# Side-chain preferences of a minibinder against cysteine proteinase inhibitor 4

The site considered here, on cysteine proteinase inhibitor 4 from Orobanchaceae, posed a problem of mixed chemistry. Its strands and loops set isoleucines beside charged side chains, so that covering nonpolar surface risked stripping water from polar groups.

Target sequence: MAAFKSLSFPLAILTIWVAVYSFQAAASSAAAPAPAPGDFQPIKNLTDPSVVKIAKFAVEAHNKQPKATKLELYRIIEGRVRVADGLTYRLTIITTPKGSNTRQIEIYSASVFQKLEGKVLKLISFKKQL

Starting binder, 76 residues: NKELEALIDELLELNANKDGLTPKEIAAKGMDIYNKLMAVRGRLAAAGEKDPDAAKQADGVQRFIKYTYNRFVAPQ

The two are predicted to dock like this:
């Protein structure tokens, strides 16, 4: 076995993730414990273009629904990602009305699934926080 | 509304830096933001008696108040 063909994509990604976190824990006496496989991990860099792309996709997918209030992404407050059979993102975002100068900001929870192969995105949920 | 934008920036800063803070420090910073948001909401709600747009803005700020308290204050 010389390639990842015998390892599923989720296992290979999980191995890299665990190794990185274990190395950090070993290098610091006060380091937090390594996160468990399949658990949601905080996203450190919320301005990362790949994270911003996920948030924008969620808003655009919401906007395509019939009778949806059209929204624009304003900010990403926080996010988590879980590695399993693909990547599941859970983002807390701030939106404003699309094409409006109103200051009606809202907070939404968005969940997006990304397939490891093909990078296809699917909106799982998009819910206003009340 | 520049005051609300500044408070959102403070929320983002708190969330980005909280791993380096004690629970007491997180709660204190969260409570400071909470109190400022309450003041903003109060002014908007008062204006909302004659301006429905201001009343809607107050409702949005109330959601930030709830988020801030539940995320940073209550757990501590």
């Amino acid at each position: 076995m010389a390639a990842f063909k015998s390892l599923s994509f989720p296992l290979a990604i999980l191995t890299i993730w665990v190794a990185v976190y274990s190395f950090q824990a070993a290098a610091s006496s006060a380091a937090a414990p390594a996160p468990a496989p399949g658990d949601f991990q905080p996203i450190k860099n919320l301005t990362d273009p790949s994270v911003v792309k996920i948030a924008k996709f969620a808003v655009e997918a919401h906007n395509k629904q019939p009778k949806a209030t059209k929204l624009e992404l304003y900010r990403i407050i926080e996010g988590r990602v879980r590695v399993a059979d693909g990547l599941t993102y859970r983002l807390t975002i701030i939106t404003t009305p699309k094409g409006s100068n109103t200051r009606q900001i809202e907070i939404y929870s968005a969940s997006v699934f990304q397939k490891l192969e093909g990078k296809v995105l699917k909106l799982i949920s998009f819910k206003k926080q009340l | 509304n520049k005051e609300l934008e500044a408070l959102i920036d403070e929320l983002l800063e708190l969330n980005a830096n909280k791993d380096g803070l004690t629970p007491k420090e997180i709660a204190a910073k969260g409570m400071d933001i909470y109190n400022k948001l309450m003041a903003v909401r109060g002014r908007l709600a008062a204006a909302g008696e004659k301006d429905p747009d201001a009343a809607k803005q107050a409702d949005g700020v109330q959601r930030f108040i709830k988020y801030t308290y539940n995320r940073f204050v209550a757990p501590q």

The binder faced this site with helices 1 and 3, and each design was built on the current lead and compared with it. All structures and outcomes were computed, and none was confirmed by experiment.

## A16Q and D19E

The binder was changed at A16, which had no steady target contact, and at loop residue D19, which grazed target K44. What followed for predicted binding was essentially no net effect, and neither mutation was kept. Q16 remained unengaged, while E19 formed a salt bridge with K44, perhaps too exposed to contribute much.

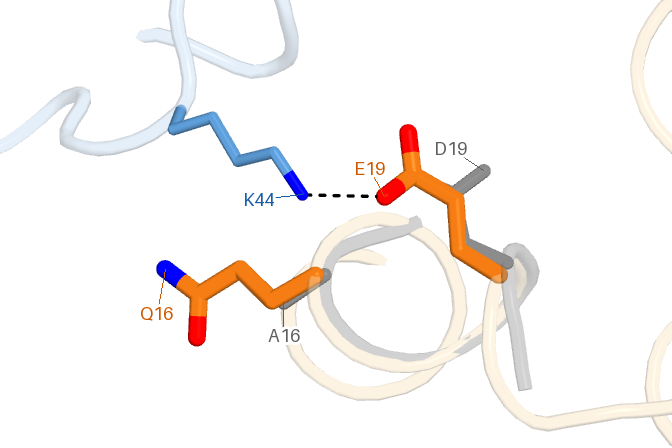
A16Q and D19E with target K44; close-ups show old side chains in gray, new ones in orange and target residues in blue. Each close-up shows one of several predicted models, with close polar atoms joined by dashes; the text follows the consensus of the predictions, so the two can differ.

## Q57E

Q57, in helix 3, had only brushed target R103. Its replacement by glutamate gave a tighter predicted binder, which became the current lead. E57 packed against R103, and its negative charge probably suited the arginine, although no salt bridge appeared.

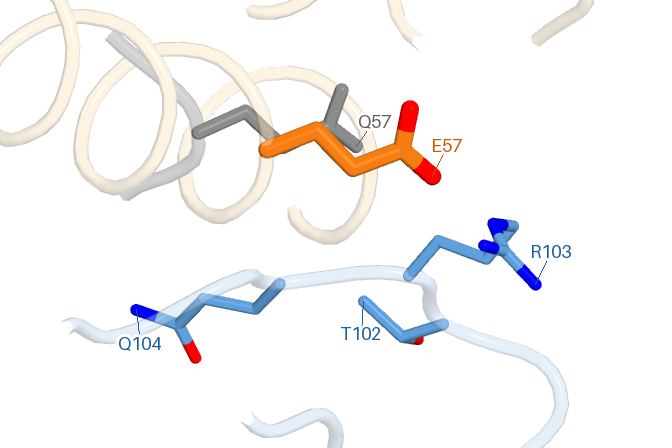
Q57E with target T102, R103 and Q104.

## Y67F

Y67, in helix 3, lay against target I77, T92 and I107 and hydrogen-bonded to E78. In the Y67F design the modelled hold was stronger, and the mutation was retained. F67 kept the packing and added target L130. The lost hydrogen bond may not have repaid the cost of desolvating the hydroxyl.

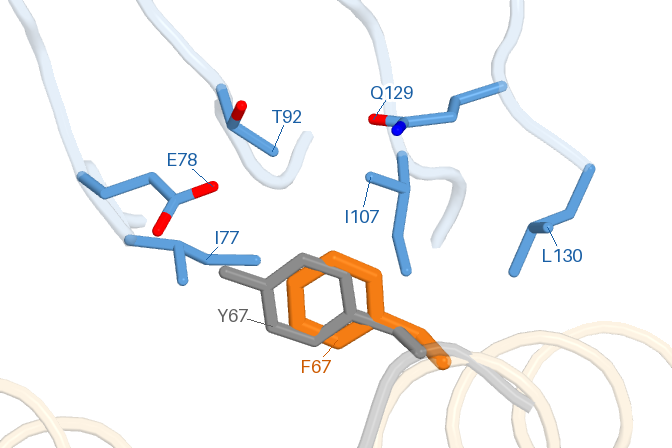
Y67F with target I77, E78, T92, I107 and L130.

## E57M and F67L

Binder E57 had engaged target R103, including its backbone, and F67 had covered I77, T92, I107 and L130. Computationally, the double mutant bound far less favorably than the current lead and was dropped. No reliable pose emerged, so lost charge and lost aromatic surface both remained possible causes.

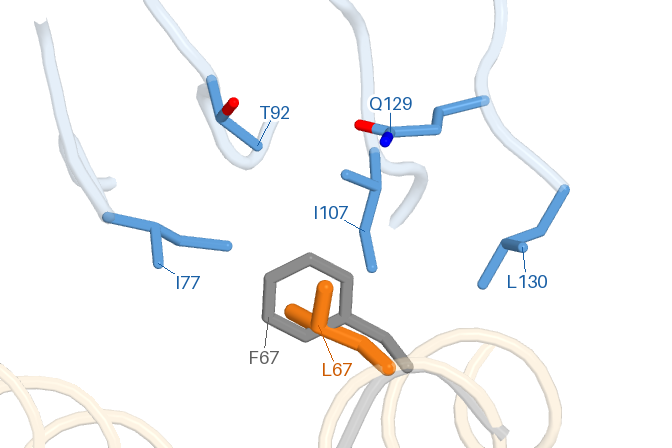
F67L laid onto the earlier pose, with target I77, T92, I107 and L130.

## K56Y and F64E

In helix 3, K56 had contacted target T102 and Q104, while F64 rested on I94, I105 and I107. With both mutations, predicted binding deteriorated sharply, and the lead stood. The binder could not be placed with confidence. Burying a carboxylate among isoleucines was a likely cause, though F64E was not tested alone.

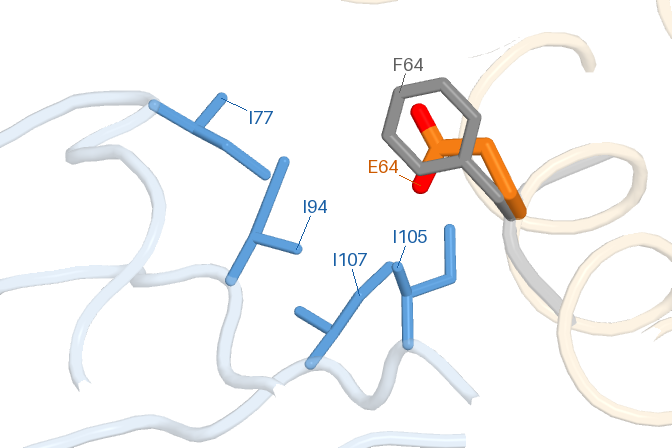
F64E laid onto the earlier pose, with target I77, I94, I105 and I107.

## L11R and N15H

In helix 1, L11 had scarcely reached target I77, whose backbone hydrogen-bonded to binder N15. Grafting L11R and N15H onto the current lead improved its predicted grip, and both were carried forward. R11 formed a salt bridge with target E78, and H15 packed against the same glutamate. The charge pair plausibly helped, but this design did not separate the mutations.

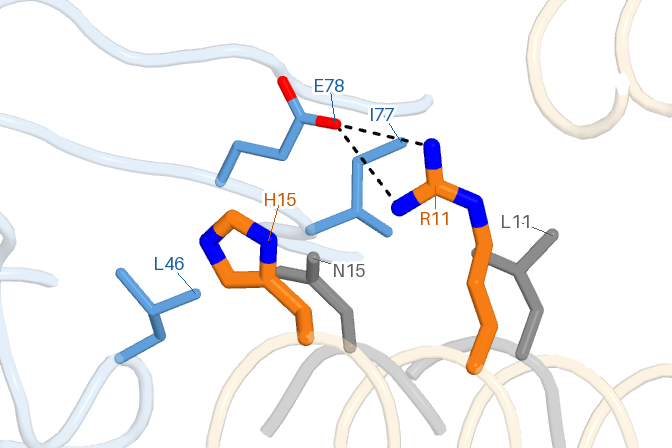
L11R and N15H with target L46, I77 and E78.

## E57W

Tryptophan replaced binder E57, which had leaned on target R103. What followed was a large predicted impairment, and the mutation was rejected. W57 contacted target R103 and I105, but binder I8 lost target I94 and binder F64 lost I105. Besides removing the charge, the bulky ring may have disturbed neighboring packing.

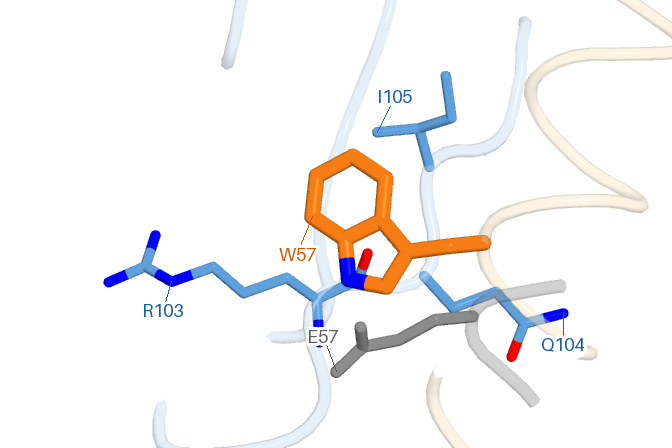
E57W with target R103, Q104 and I105.

## E10Q and G60D

This design altered E10, which had no steady partner, and G60 in helix 3, which skimmed target Q104 and I105. The result was a far looser predicted binder and was not kept. Q10 stayed unengaged, D60 pressed against target I105, and binder L12 lost target I77. The space above the glycine probably could not accommodate a charged side chain.

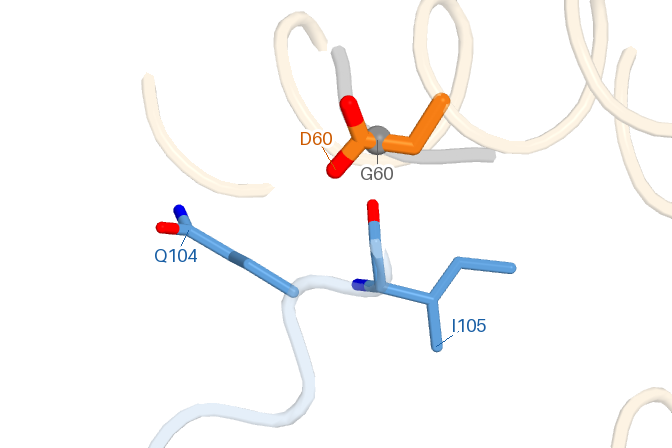
G60D with target Q104 and I105.

## E57L

Binder E57, still against target R103, was exchanged for leucine. The modelled hold was weaker, and glutamate stayed. L57 spread across target R103, Q104 and I105, but broader packing apparently did not compensate for the missing charge.

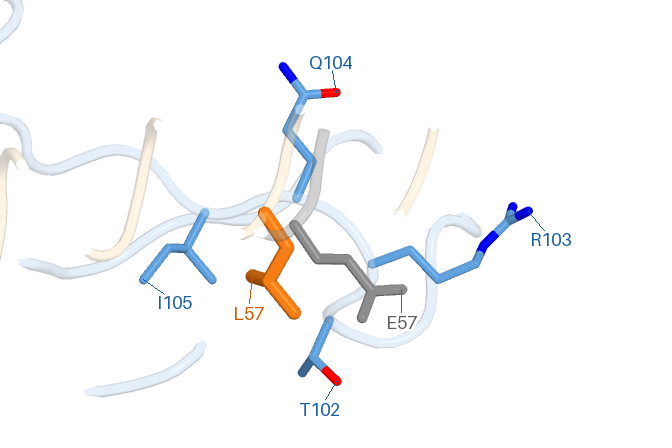
E57L with target T102, R103, Q104 and I105.

## D9E and K56Q

D9, in helix 1, had paired with target R75, while binder K56 lay along T102 and Q104. Computationally, the design carrying both mutations bound less favorably and was set aside. E9 preserved the salt bridge, but Q56 hardly reached the loop, and binder D53 lost its hydrogen bond to target T102. Weaker loop contact was one possible explanation.

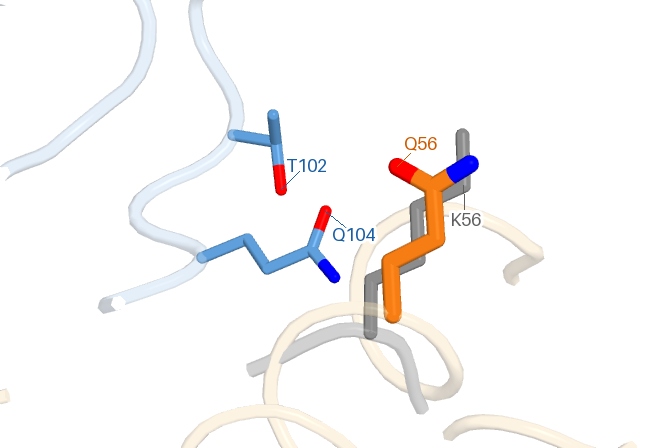
K56Q with target T102 and Q104.

## E5D and H15N

In helix 1, E5 had packed against and hydrogen-bonded to target Y74, and H15 had touched E78. With E5D and the return to N15, predicted binding improved, giving a new lead. D5 kept the hydrogen bond and gained a salt bridge with target R103, whereas N15 made only glancing contacts. The shorter acid may have been better placed, although its effect was not isolated.

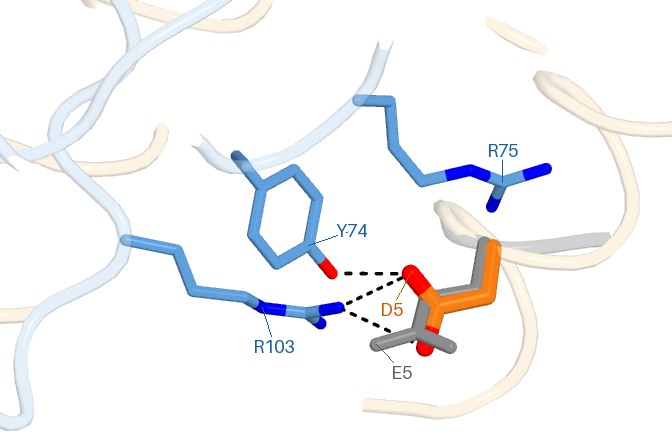
E5D with target Y74, R75 and R103.

## R11D

Binder R11 had formed a salt bridge with target E78. Introducing R11D loosened the predicted grip, so arginine was retained. D11 found no steady partner, consistent with a preference for positive charge opposite E78.

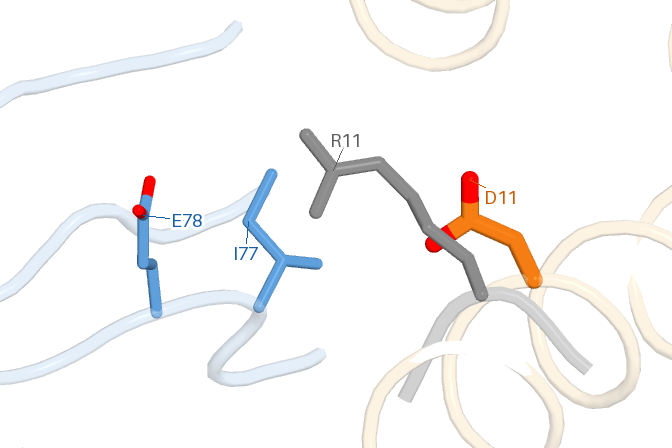
R11D with target I77 and E78.

## L12V

L12, in helix 1, had rested on target I77 and was shortened to valine. Predicted binding showed little net effect, and the lead stood. V12 still reached I77, which apparently sufficed even though binder F67 lost that contact.

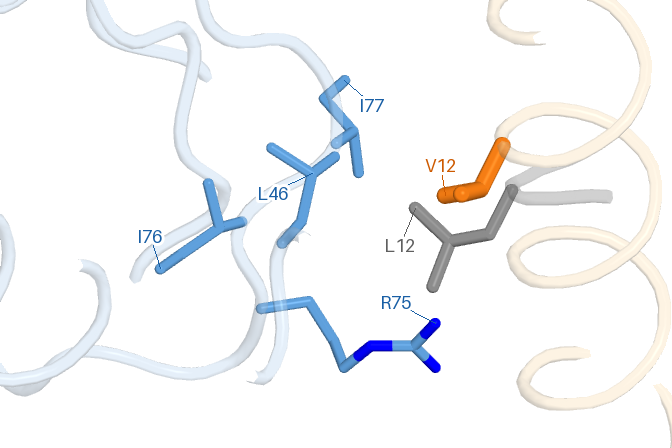
L12V with target L46, R75, I76 and I77.

## E57Q and F67Y

These mutations restored starting residues at E57, beside target R103, and F67, over target I77, T92, I107, Q129 and L130. The resulting binder was predicted to be looser and was dropped. Both positions kept their packing, and Y67 regained its hydrogen bond to target E78. As before, charge and desolvation seemed to outweigh that bond.

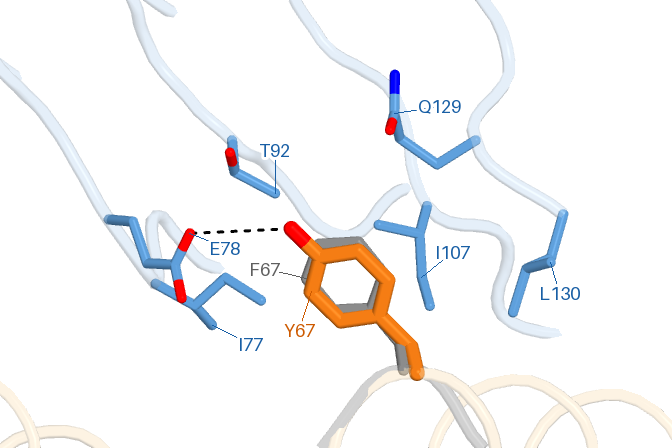
F67Y with target I77, E78, T92, I107 and L130.

## D19E

Binder loop residue D19 had no steady target contact in the current lead. In the D19E design the modelled hold was essentially unchanged, and aspartate stayed. E19 was equally unengaged, suggesting a peripheral position.

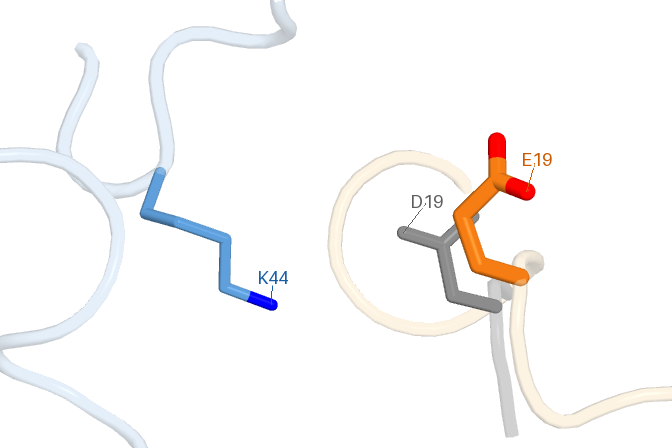
D19E with target K44.

## L12I and R63A

Binder L12 had touched target I77, while R63, in helix 3, formed a salt bridge with E106 and a hydrogen bond to the I105 backbone. Computationally, the double mutant bound comparably and was not adopted. I12 kept its contact, whereas A63 gave up both polar interactions. They may have been worth little, or new packing of binder F64 on target I107 compensated.

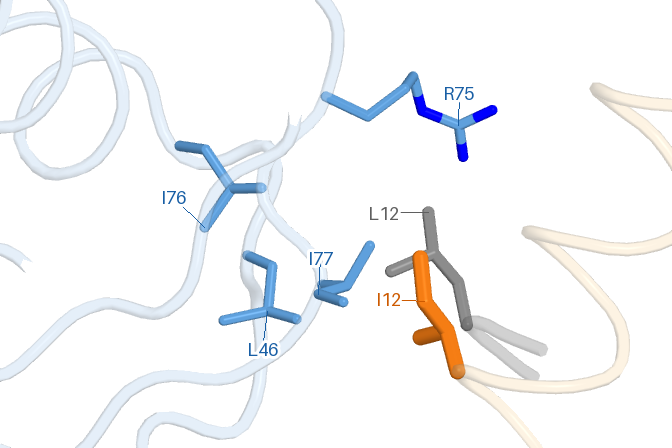
L12I with target L46, R75, I76 and I77.

## L4W and L12W

In helix 1, L4 had lain against target R103 and L12 against I77. With tryptophan at both positions, predicted binding deteriorated greatly, and the lead stood. W4 met target I105, which binder F64 lost, and W12 turned to target K44 and L46. The rings were probably too large to preserve the original fit.

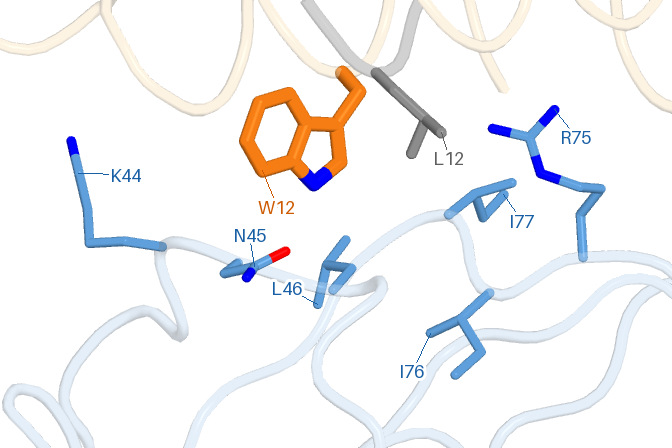
L12W with target K44, L46, R75 and I77.

## The resulting design and the target's preferences

The best design overall came from the E5D and H15N step. It differed from the start by E5D, L11R, Q57E and Y67F, ranked far above it in predicted binding, and had a confidently modelled interface.

Final sequence: NKELDALIDERLELNANKDGLTPKEIAAKGMDIYNKLMAVRGRLAAAGEKDPDAAKEADGVQRFIKFTYNRFVAPQ

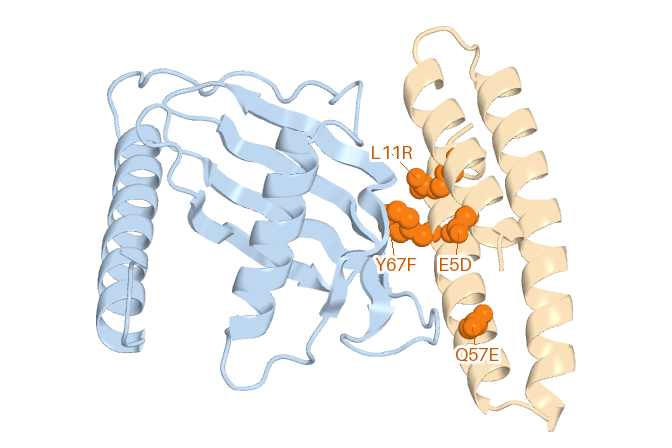
The final complex, with the target pale blue, the binder pale orange and side chains differing from the start as orange spheres.

The predictions favored a nonpolar center, with binder I8, L12, F64 and F67 covering target I77, I94, I105 and I107. Phenylalanine was preferred to tyrosine at position 67, and position 12 accepted medium-sized aliphatic side chains. Around this center they favored complementary charges: glutamate at 57 near target R103, arginine at 11 opposite E78 and, less certainly, aspartate at 5 beside Y74 and R103. Binder D9 and R71 paired with target R75 and E78, though the need for those charges was untested, while R63 appeared dispensable and position 19 indifferent to the length of its acid.

The predictions disfavored the neutral residues tried at binder position 57 and an acid at 11. Paired mutations also cautioned against acids at 60 or 64, tryptophans at 4 and 12, leucine at 67 and replacement of K56, without establishing the individual cost of each.